Substitution trials on a minibinder against bacterial tRNA(adenine(34)) deaminase

Target, tRNA(adenine(34)) deaminase: MQHEDFMREAVALARANVEAGGRPFGAVLVRDGQVIARAANEIHLDQDPTGHAELLAIRRASRALGSPRLDGCVIYASGHPCPMCLAAMHLCGVSAVYFAYSNEDGEAFGLSTAPVYAQMALPPREQALPMRPLRPRGEEGLYDLWRQRRA

Starting binder: DSFYDEALRELERMRDGSGAYSRFYREFSRFLDELRRELYGVSSRRERRRIAYRLFVEFMAELYVENPEDYERYYRFLSRFLDRLLDYLR

Co-folded model of the target and the binder:
Amino acid sequence: MQHEDFMREAVALARANVEAGGRPFGAVLVRDGQVIARAANEIHLDQDPTGHAELLAIRRASRALGSPRLDGCVIYASGHPCPMCLAAMHLCGVSAVYFAYSNEDGEAFGLSTAPVYAQMALPPREQALPMRPLRPRGEEGLYDLWRQRRA
Amino acid sequence: DSFYDEALRELERMRDGSGAYSRFYREFSRFLDELRRELYGVSSRRERRRIAYRLFVEFMAELYVENPEDYERYYRFLSRFLDRLLDYLR
Repeated sequence: MQHEDFMREAVALARANVEAGGRPFGAVLVRDGQVIARAANEIHLDQDPTGHAELLAIRRASRALGSPRLDGCVIYASGHPCPMCLAAMHLCGVSAVYFAYSNEDGEAFGLSTAPVYAQMALPPREQALPMRPLRPRGEEGLYDLWRQRRA
Repeated sequence: DSFYDEALRELERMRDGSGAYSRFYREFSRFLDELRRELYGVSSRRERRRIAYRLFVEFMAELYVENPEDYERYYRFLSRFLDRLLDYLR
């Protein structure tokens, strides 16, 4: 089955990544039955906390297609997407995502992002990360400027 | 470059006359050629390491999917190679 074949690739990327010293996460991004991008978790390579497999696959696919929109693309992620990666999928318009291993599967191994999902379910003011508005005095009209320039 | 030649010489010491060895040698040689091509003209150490890592992980993943017996036979060799490669590109 074609979905299973793409997921098998994502899992193979995760397996190879473990052998390469990385975390067990891989992703494959597909459009019209064609693999557009492949990635594994690369956090350990550059100490980049955003180096998740799904996010890297999105970035590579956007470059390959020349578009920040990924409408019609499907992601096959070996593990359940974290909130960062899921948000990226919404922002770029990915049509669907499949995953092989749940957050529950990963919990005993320290691989679950369930605690971050729990924070995201709270109103922003109730989250553990303090977030406050702070506009510099005299900075009005920035978005009017942007609208004027993009025309 | 002597780095790539040395990698092939290490693999040649594992020669056992099998079709699996011949197949892997061919695929690994092809991978090394691709790696050299993709790194050509790339001056940034960071970008060279990112390209090398991506190509390596893709090679291992493809090997696992297409020929899991070869993967099991050679993954330790490949792991050692990666360590040397990333050190070489430091």

All structures and changes in binding were predicted by computation, and none was checked experimentally.

Trial 1. Y53E, R54Y and V57I, in binder helix 3, ranked far lower than the starting design, which remained the incumbent. Binder Tyr53 had hydrogen-bonded to target Asn17 and His44 and rested against Ala20, Glu42, His44 and Leu45. Binder Arg54 had sat beside the like-charged target Arg60, while binder Val57 only grazed the surface. The variant could not be placed reliably. Losing the tyrosine was a plausible cause, though no substitution was isolated.

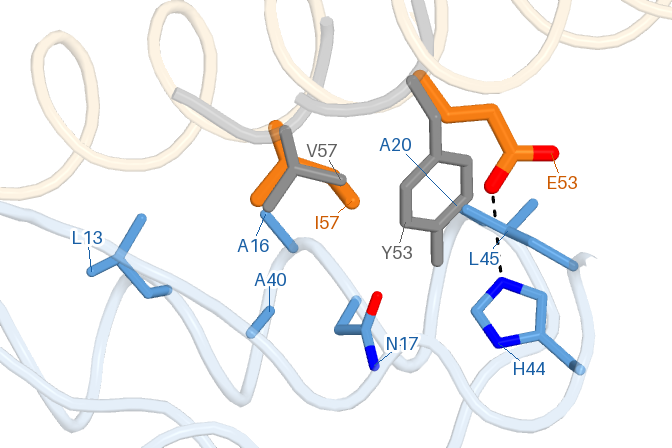
Y53E and V57I near target Ala16, Asn17, Ala20 and His44, with old side chains gray, new ones orange and target residues blue. Throughout, dashed lines are the polar contacts of just the one model drawn; a bond that most other predictions lack is treated as absent in the text.

Trial 2. V65L, in helix 3, was computed to be favorable and became the incumbent. Binder Val65 had scarcely reached target Arg8 and Ala12, whereas Leu65 packed against both and against Glu9. The longer side chain probably closed a gap to the target helix, where even charged residues offer nonpolar carbons to rest on.

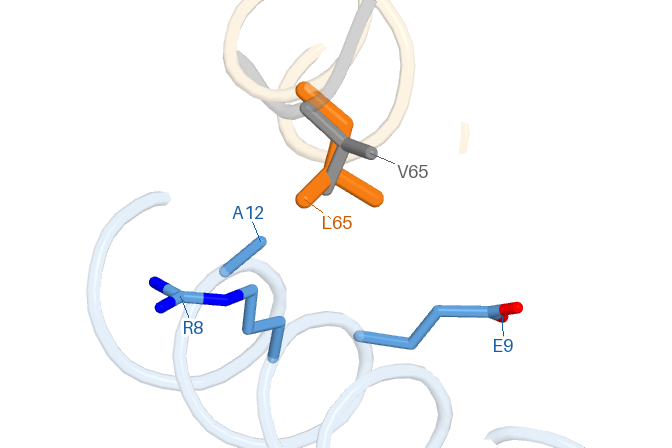
V65L beside target Arg8, Glu9 and Ala12.

Trial 3. A61V, Y64L and L65N, in helix 3, were expected to reduce affinity and were dropped. Binder Val61 kept alanine's contacts with target Ala12 and Leu13, but binder Leu64 traded target Ala12 and Arg15 for Ala16, and binder Asn65 only brushed target Ala12. Nearby salt bridges also rearranged. Undoing the leucine packing at position 65 may have contributed.

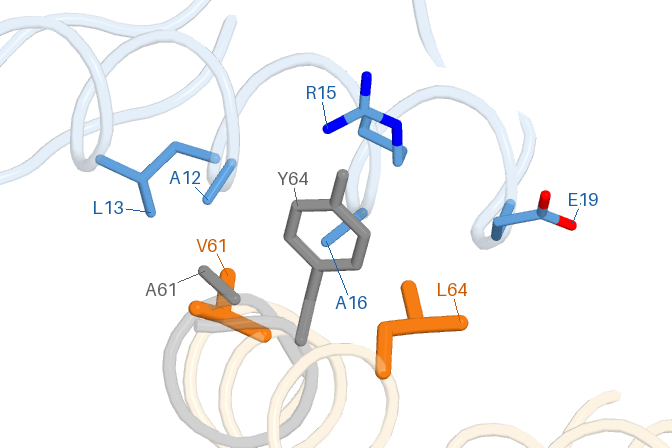
A61V and Y64L with target Ala12, Leu13, Arg15 and Ala16.

Trial 4. The helix 3 combination R50H, Y53N and Y64D was computed to be strongly unfavorable, and the incumbent stayed. Binder His50 replaced a salt bridge to target Asp46 with hydrogen bonds to Glu42 and Asp46. Of the tyrosine's partners, binder Asn53 retained only target Leu45. Binder Asp64 made no lasting contact, and its neighbor Leu65 lost its packing. With losses spread along the helix, no single substitution could be blamed.

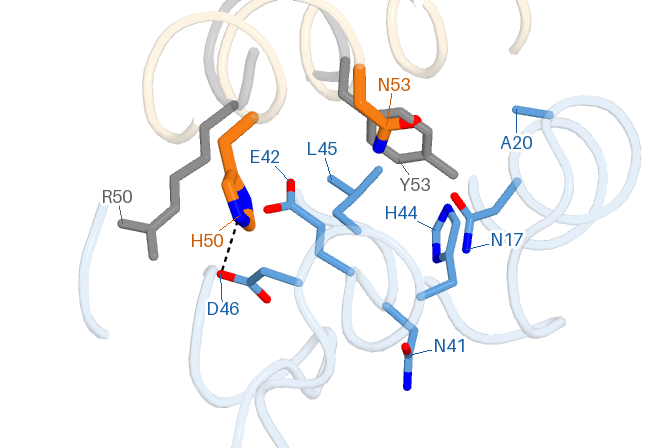
Y53N and R50H with target Asn17, Glu42, His44, Leu45 and Asp46.

Trial 5. A61V with L65E ranked far lower and was discarded. Binder Val61 again lay against target Ala12 and Leu13, while binder Glu65 gave up the leucine's packing and only skimmed target Ala12. Salt bridges to target Asp46 shifted as well. A carboxylate near target Glu9 could have added repulsion to the lost packing, although a cost from the bulkier valine could not be excluded.

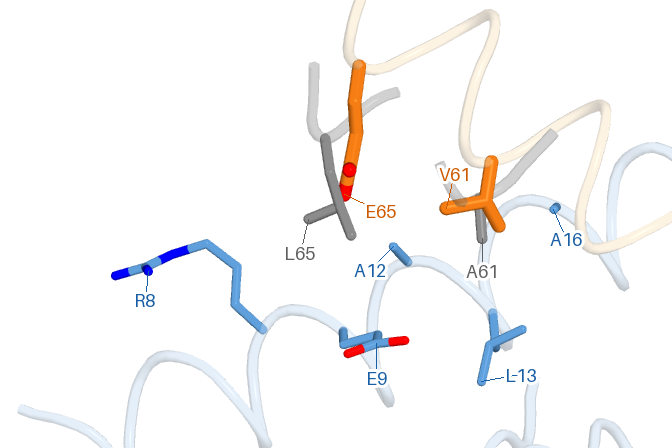
A61V and L65E with target Arg8, Glu9, Ala12 and Leu13.

Trial 6. Together, D33R, M60L and S79V were expected to enhance affinity, and all were carried forward. In helix 3, binder Leu60 kept methionine's contact with target Glu19 and added Ala16. In helix 4, binder Val79 packed against target Glu19, which serine had hardly reached. Binder position 33, in helix 2, had no persistent target contact before or after. Better nonpolar coverage of the target helix was a likely explanation, despite binder Tyr71 losing contact with target Arg15.

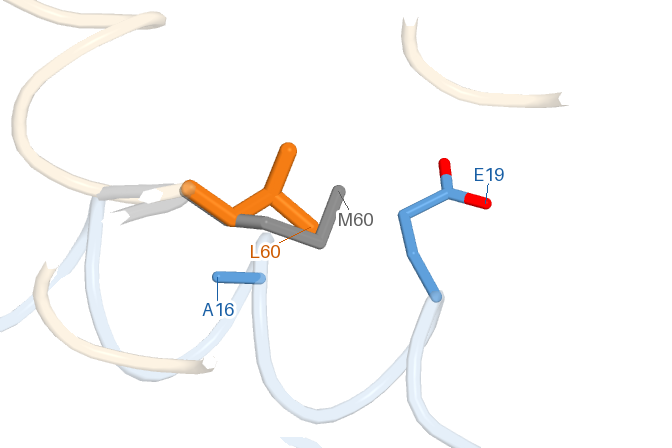
M60L beside target Ala16 and Glu19.

Trial 7. V57A in helix 3 and L82H in helix 4 ranked far lower than the new incumbent and were not kept. Binder Val57 had lightly touched target Leu13, Ala16, Asn17, Ala20 and Ala40, and binder Leu82 had rested on target Ala20. No dependable model of the variant complex emerged. Shrinking one side chain and making the other more polar may have loosened the packing around target Ala20.

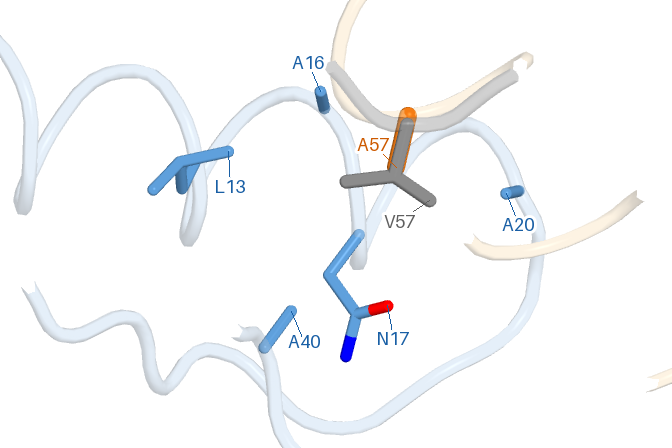
V57A with target Leu13, Ala16, Asn17, Ala20 and Ala40.

Trial 8. On its own, Y53Q was computed to be unfavorable, so tyrosine stayed. Binder Gln53 still hydrogen-bonded to target His44, touched Leu45 and found a new hydrogen bond to the Ala20 backbone. It lost the bond to target Asn17 and the ring's packing against Ala20, Glu42 and His44. Glutamine's polar contacts apparently could not replace the reach and broad face of tyrosine.

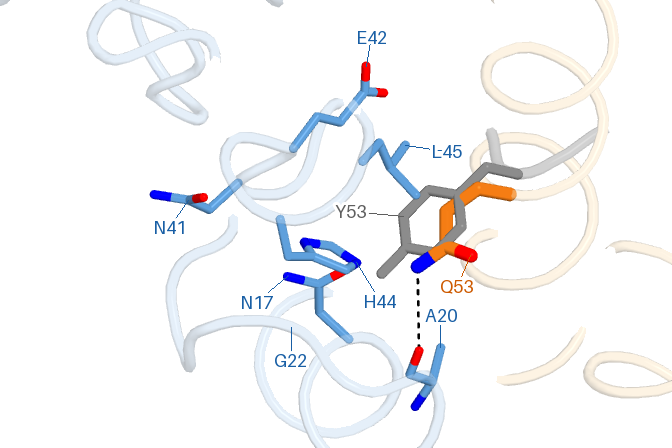
Y53Q among target Asn17, Ala20, Glu42, His44 and Leu45.

Trial 9. R48K, in helix 3, left the ranking essentially unchanged and was not adopted. Neither arginine nor lysine engaged the target consistently. A neutral result was reasonable for a swap that preserved charge outside the interface.

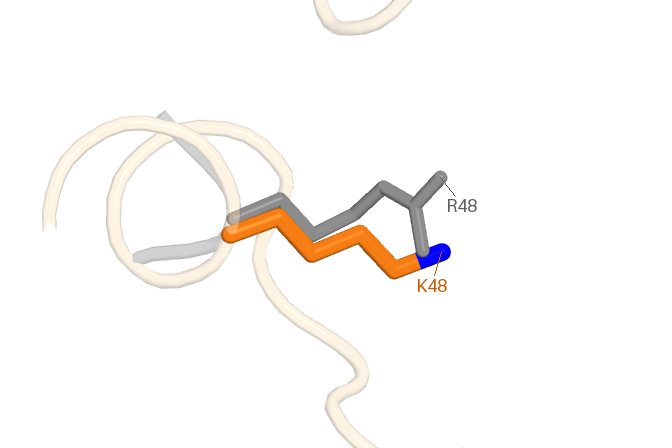
R48K, with no target residue near enough to be drawn.

Trial 10. Y64S was computed to be about neutral, and the incumbent stood. Binder Tyr64 had hydrogen-bonded to target Arg15 and lain against it, whereas binder Ser64 merely grazed target Ala12. The arginine contact therefore seemed to contribute little net benefit, at least relative to a small polar side chain.

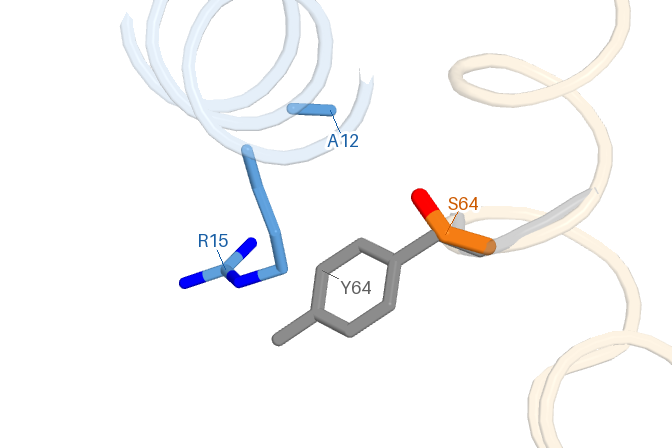
Y64S beside target Ala12 and Arg15.

Trial 11. R50N in helix 3 and Y75V in helix 4 ranked higher, giving a new incumbent. Binder Asn50 exchanged the salt bridge to target Asp46 for a hydrogen bond, and binder Val75 packed against target Glu19 as tyrosine had. Binder Arg49 gained packing and a backbone hydrogen bond with target Leu45, and binder Arg46 settled against target Asp46, although binder Leu86 lost target Leu45. The shorter residue at 50 may have given the neighboring arginines room, but its effect was not separated from that of Y75V.

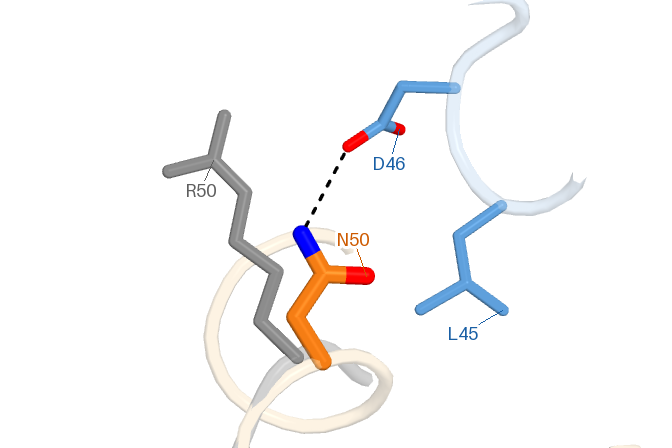
R50N beside target Leu45 and Asp46.

Trial 12. R49N, V57A and L82K were expected to reduce affinity greatly and were rejected. Binder Arg49 had formed a salt bridge with target Asp46 besides engaging Leu45, but asparagine kept only a faint touch on Leu45. Binder Ala57 lost valine's packing against target Ala16 and Asn17. Binder Lys82 stayed on target Ala20 and added a hydrogen bond to its backbone. The contacts pointed toward the shortened side chains, though placing a charge at 82 may also have been costly.

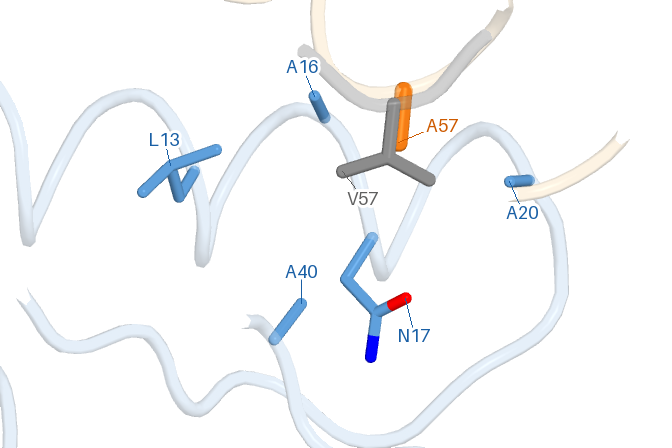
V57A facing target Leu13, Ala16, Asn17 and Ala20.

Trial 13. Pairing Y53D with A61G was computed to be highly unfavorable, and neither was retained. Binder Asp53 touched only target Leu45, losing the hydrogen bonds to Asn17 and His44. Binder Gly61 lacked the methyl group that had fitted against target Ala12 and Leu13, and binder Val79 also came away from target Glu19. Beyond the lost packing, aspartate may have been repelled by target Glu42, and glycine may have destabilized helix 3.

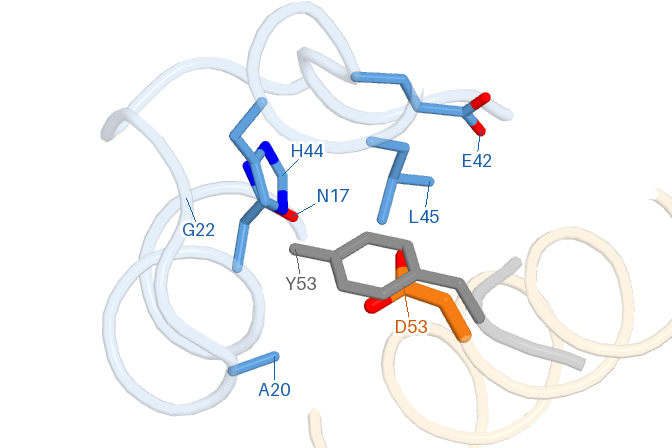
Y53D among target Asn17, Ala20, Glu42, His44 and Leu45.

Trial 14. V79I, in helix 4, ranked about level with the incumbent, which kept valine. Both side chains lay against target Glu19. Isoleucine's extra carbon found no new partner, suggesting that valine already covered the available surface.

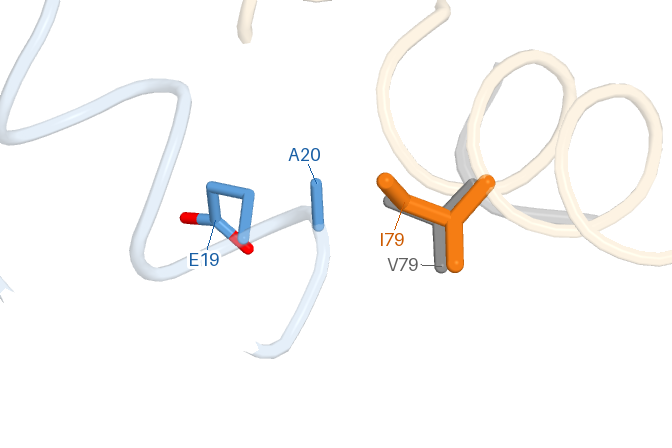
V79I beside target Glu19 and Ala20.

Trial 15. The single substitution Y64Q ranked far lower and was set aside. Binder Tyr64 had packed and hydrogen-bonded with target Arg15, but the variant's binding position was too uncertain to assign contacts. Since serine had given up the same interactions without penalty, the contacts did not explain this result.

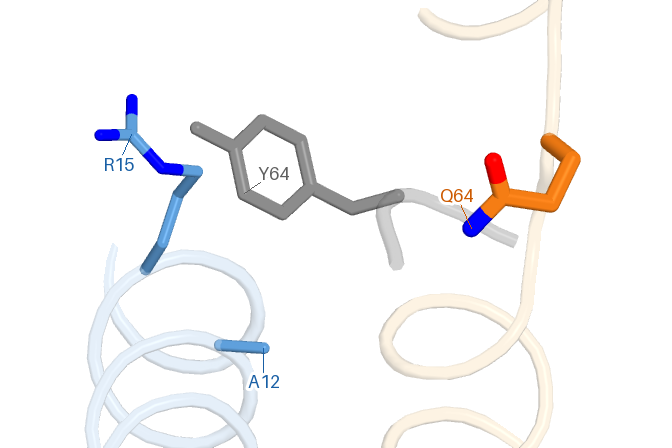
Y64Q laid onto the incumbent's pose, with target Ala12 and Arg15.

Trial 16. For A61W with Y64M, a large reduction in affinity was expected, and the incumbent held. Binder Trp61 kept target Ala12 and Leu13, reached Glu9 and Arg38, and hydrogen-bonded to the Glu9 backbone. Binder Met64 lay against target Arg15 and Ala16 without tyrosine's hydrogen bond. Further along helix 3, new contacts appeared, but binder Arg49 lost its hold on target Leu45 and Asp46. The bulky indole may have displaced the helix, although methionine's share was unknown.

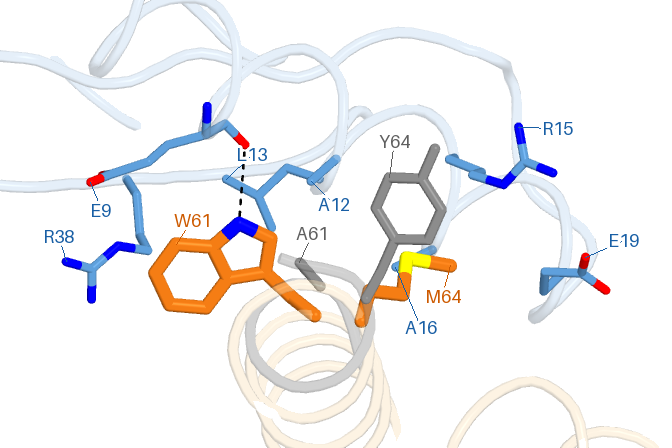
A61W and Y64M with target Glu9, Ala12, Leu13, Arg15 and Arg38.

Trial 17. Y71F and V75T, in helix 4, made no appreciable difference to the ranking and were not carried forward. Binder Phe71 lost the hydroxyl's hydrogen bond to target Glu19 but packed against Arg15 and Glu19. Binder Thr75, similar in shape to valine, stayed on target Glu19, while binder Tyr64 lost its hydrogen bond to target Arg15. Those bonds were perhaps dispensable, or offset by the new packing.

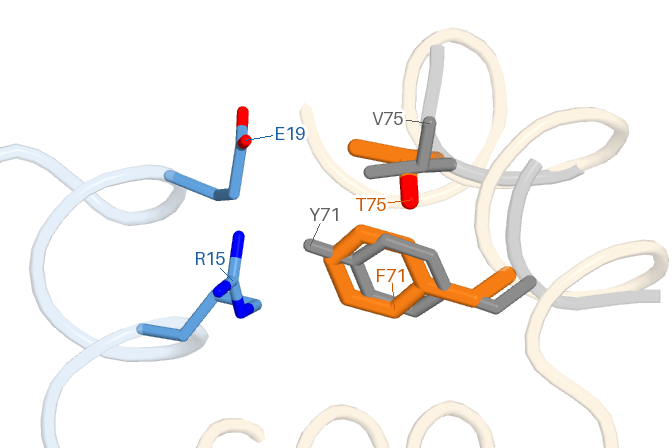
Y71F and V75T beside target Arg15 and Glu19.

The best design was the incumbent from trial 11, carrying D33R, R50N, M60L, V65L, Y75V and S79V. It ranked far higher than the start, and its interface was predicted with confidence.

Final binder: DSFYDEALRELERMRDGSGAYSRFYREFSRFLRELRRELYGVSSRRERRNIAYRLFVEFLAELYLENPEDYERYVRFLVRFLDRLLDYLR

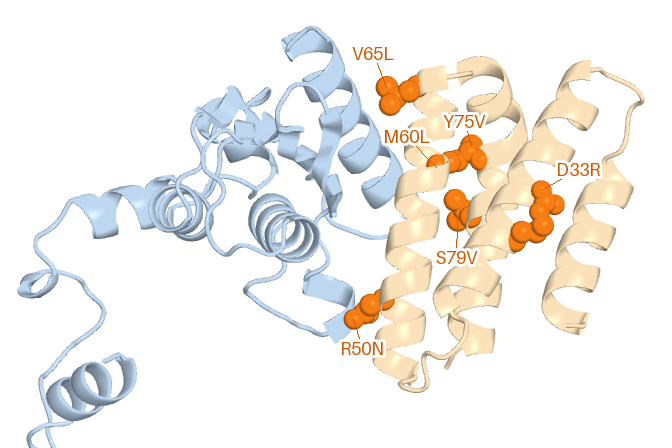
The final complex, with the target pale blue, the binder pale orange and side chains that differ from the start as orange spheres.

The predictions favored a binder that laid helix 3 along the target helix from Arg8 to Ala20 and across the patch from Glu42 to Asp46. Binder Tyr53 linked these regions through its ring and hydrogen bonds, and every variant replacing it ranked lower. Leucine at binder position 65 gave the only gain traced to a single substitution. Evidence from combined substitutions supported aliphatic side chains at binder positions 57, 60, 79 and 82, covering target Ala16, Asn17, Glu19 and Ala20, with a small alanine at binder position 61. Against target Leu45 and Asp46, the preferred arrangement was binder Arg46 and Arg49 beside a neutral, hydrogen-bonding Asn50.

The predictions tolerated lysine at binder position 48, isoleucine at 79, and phenylalanine at 71 paired with threonine at 75. Position 64 accepted serine but not glutamine, leaving tyrosine the cautious choice. They argued against smaller polar or acidic residues at 53. With less certainty, because these came alongside other substitutions, they also argued against shortening 49 or 57, putting polar or charged residues at 65 or 82, and making 61 either smaller or larger than alanine.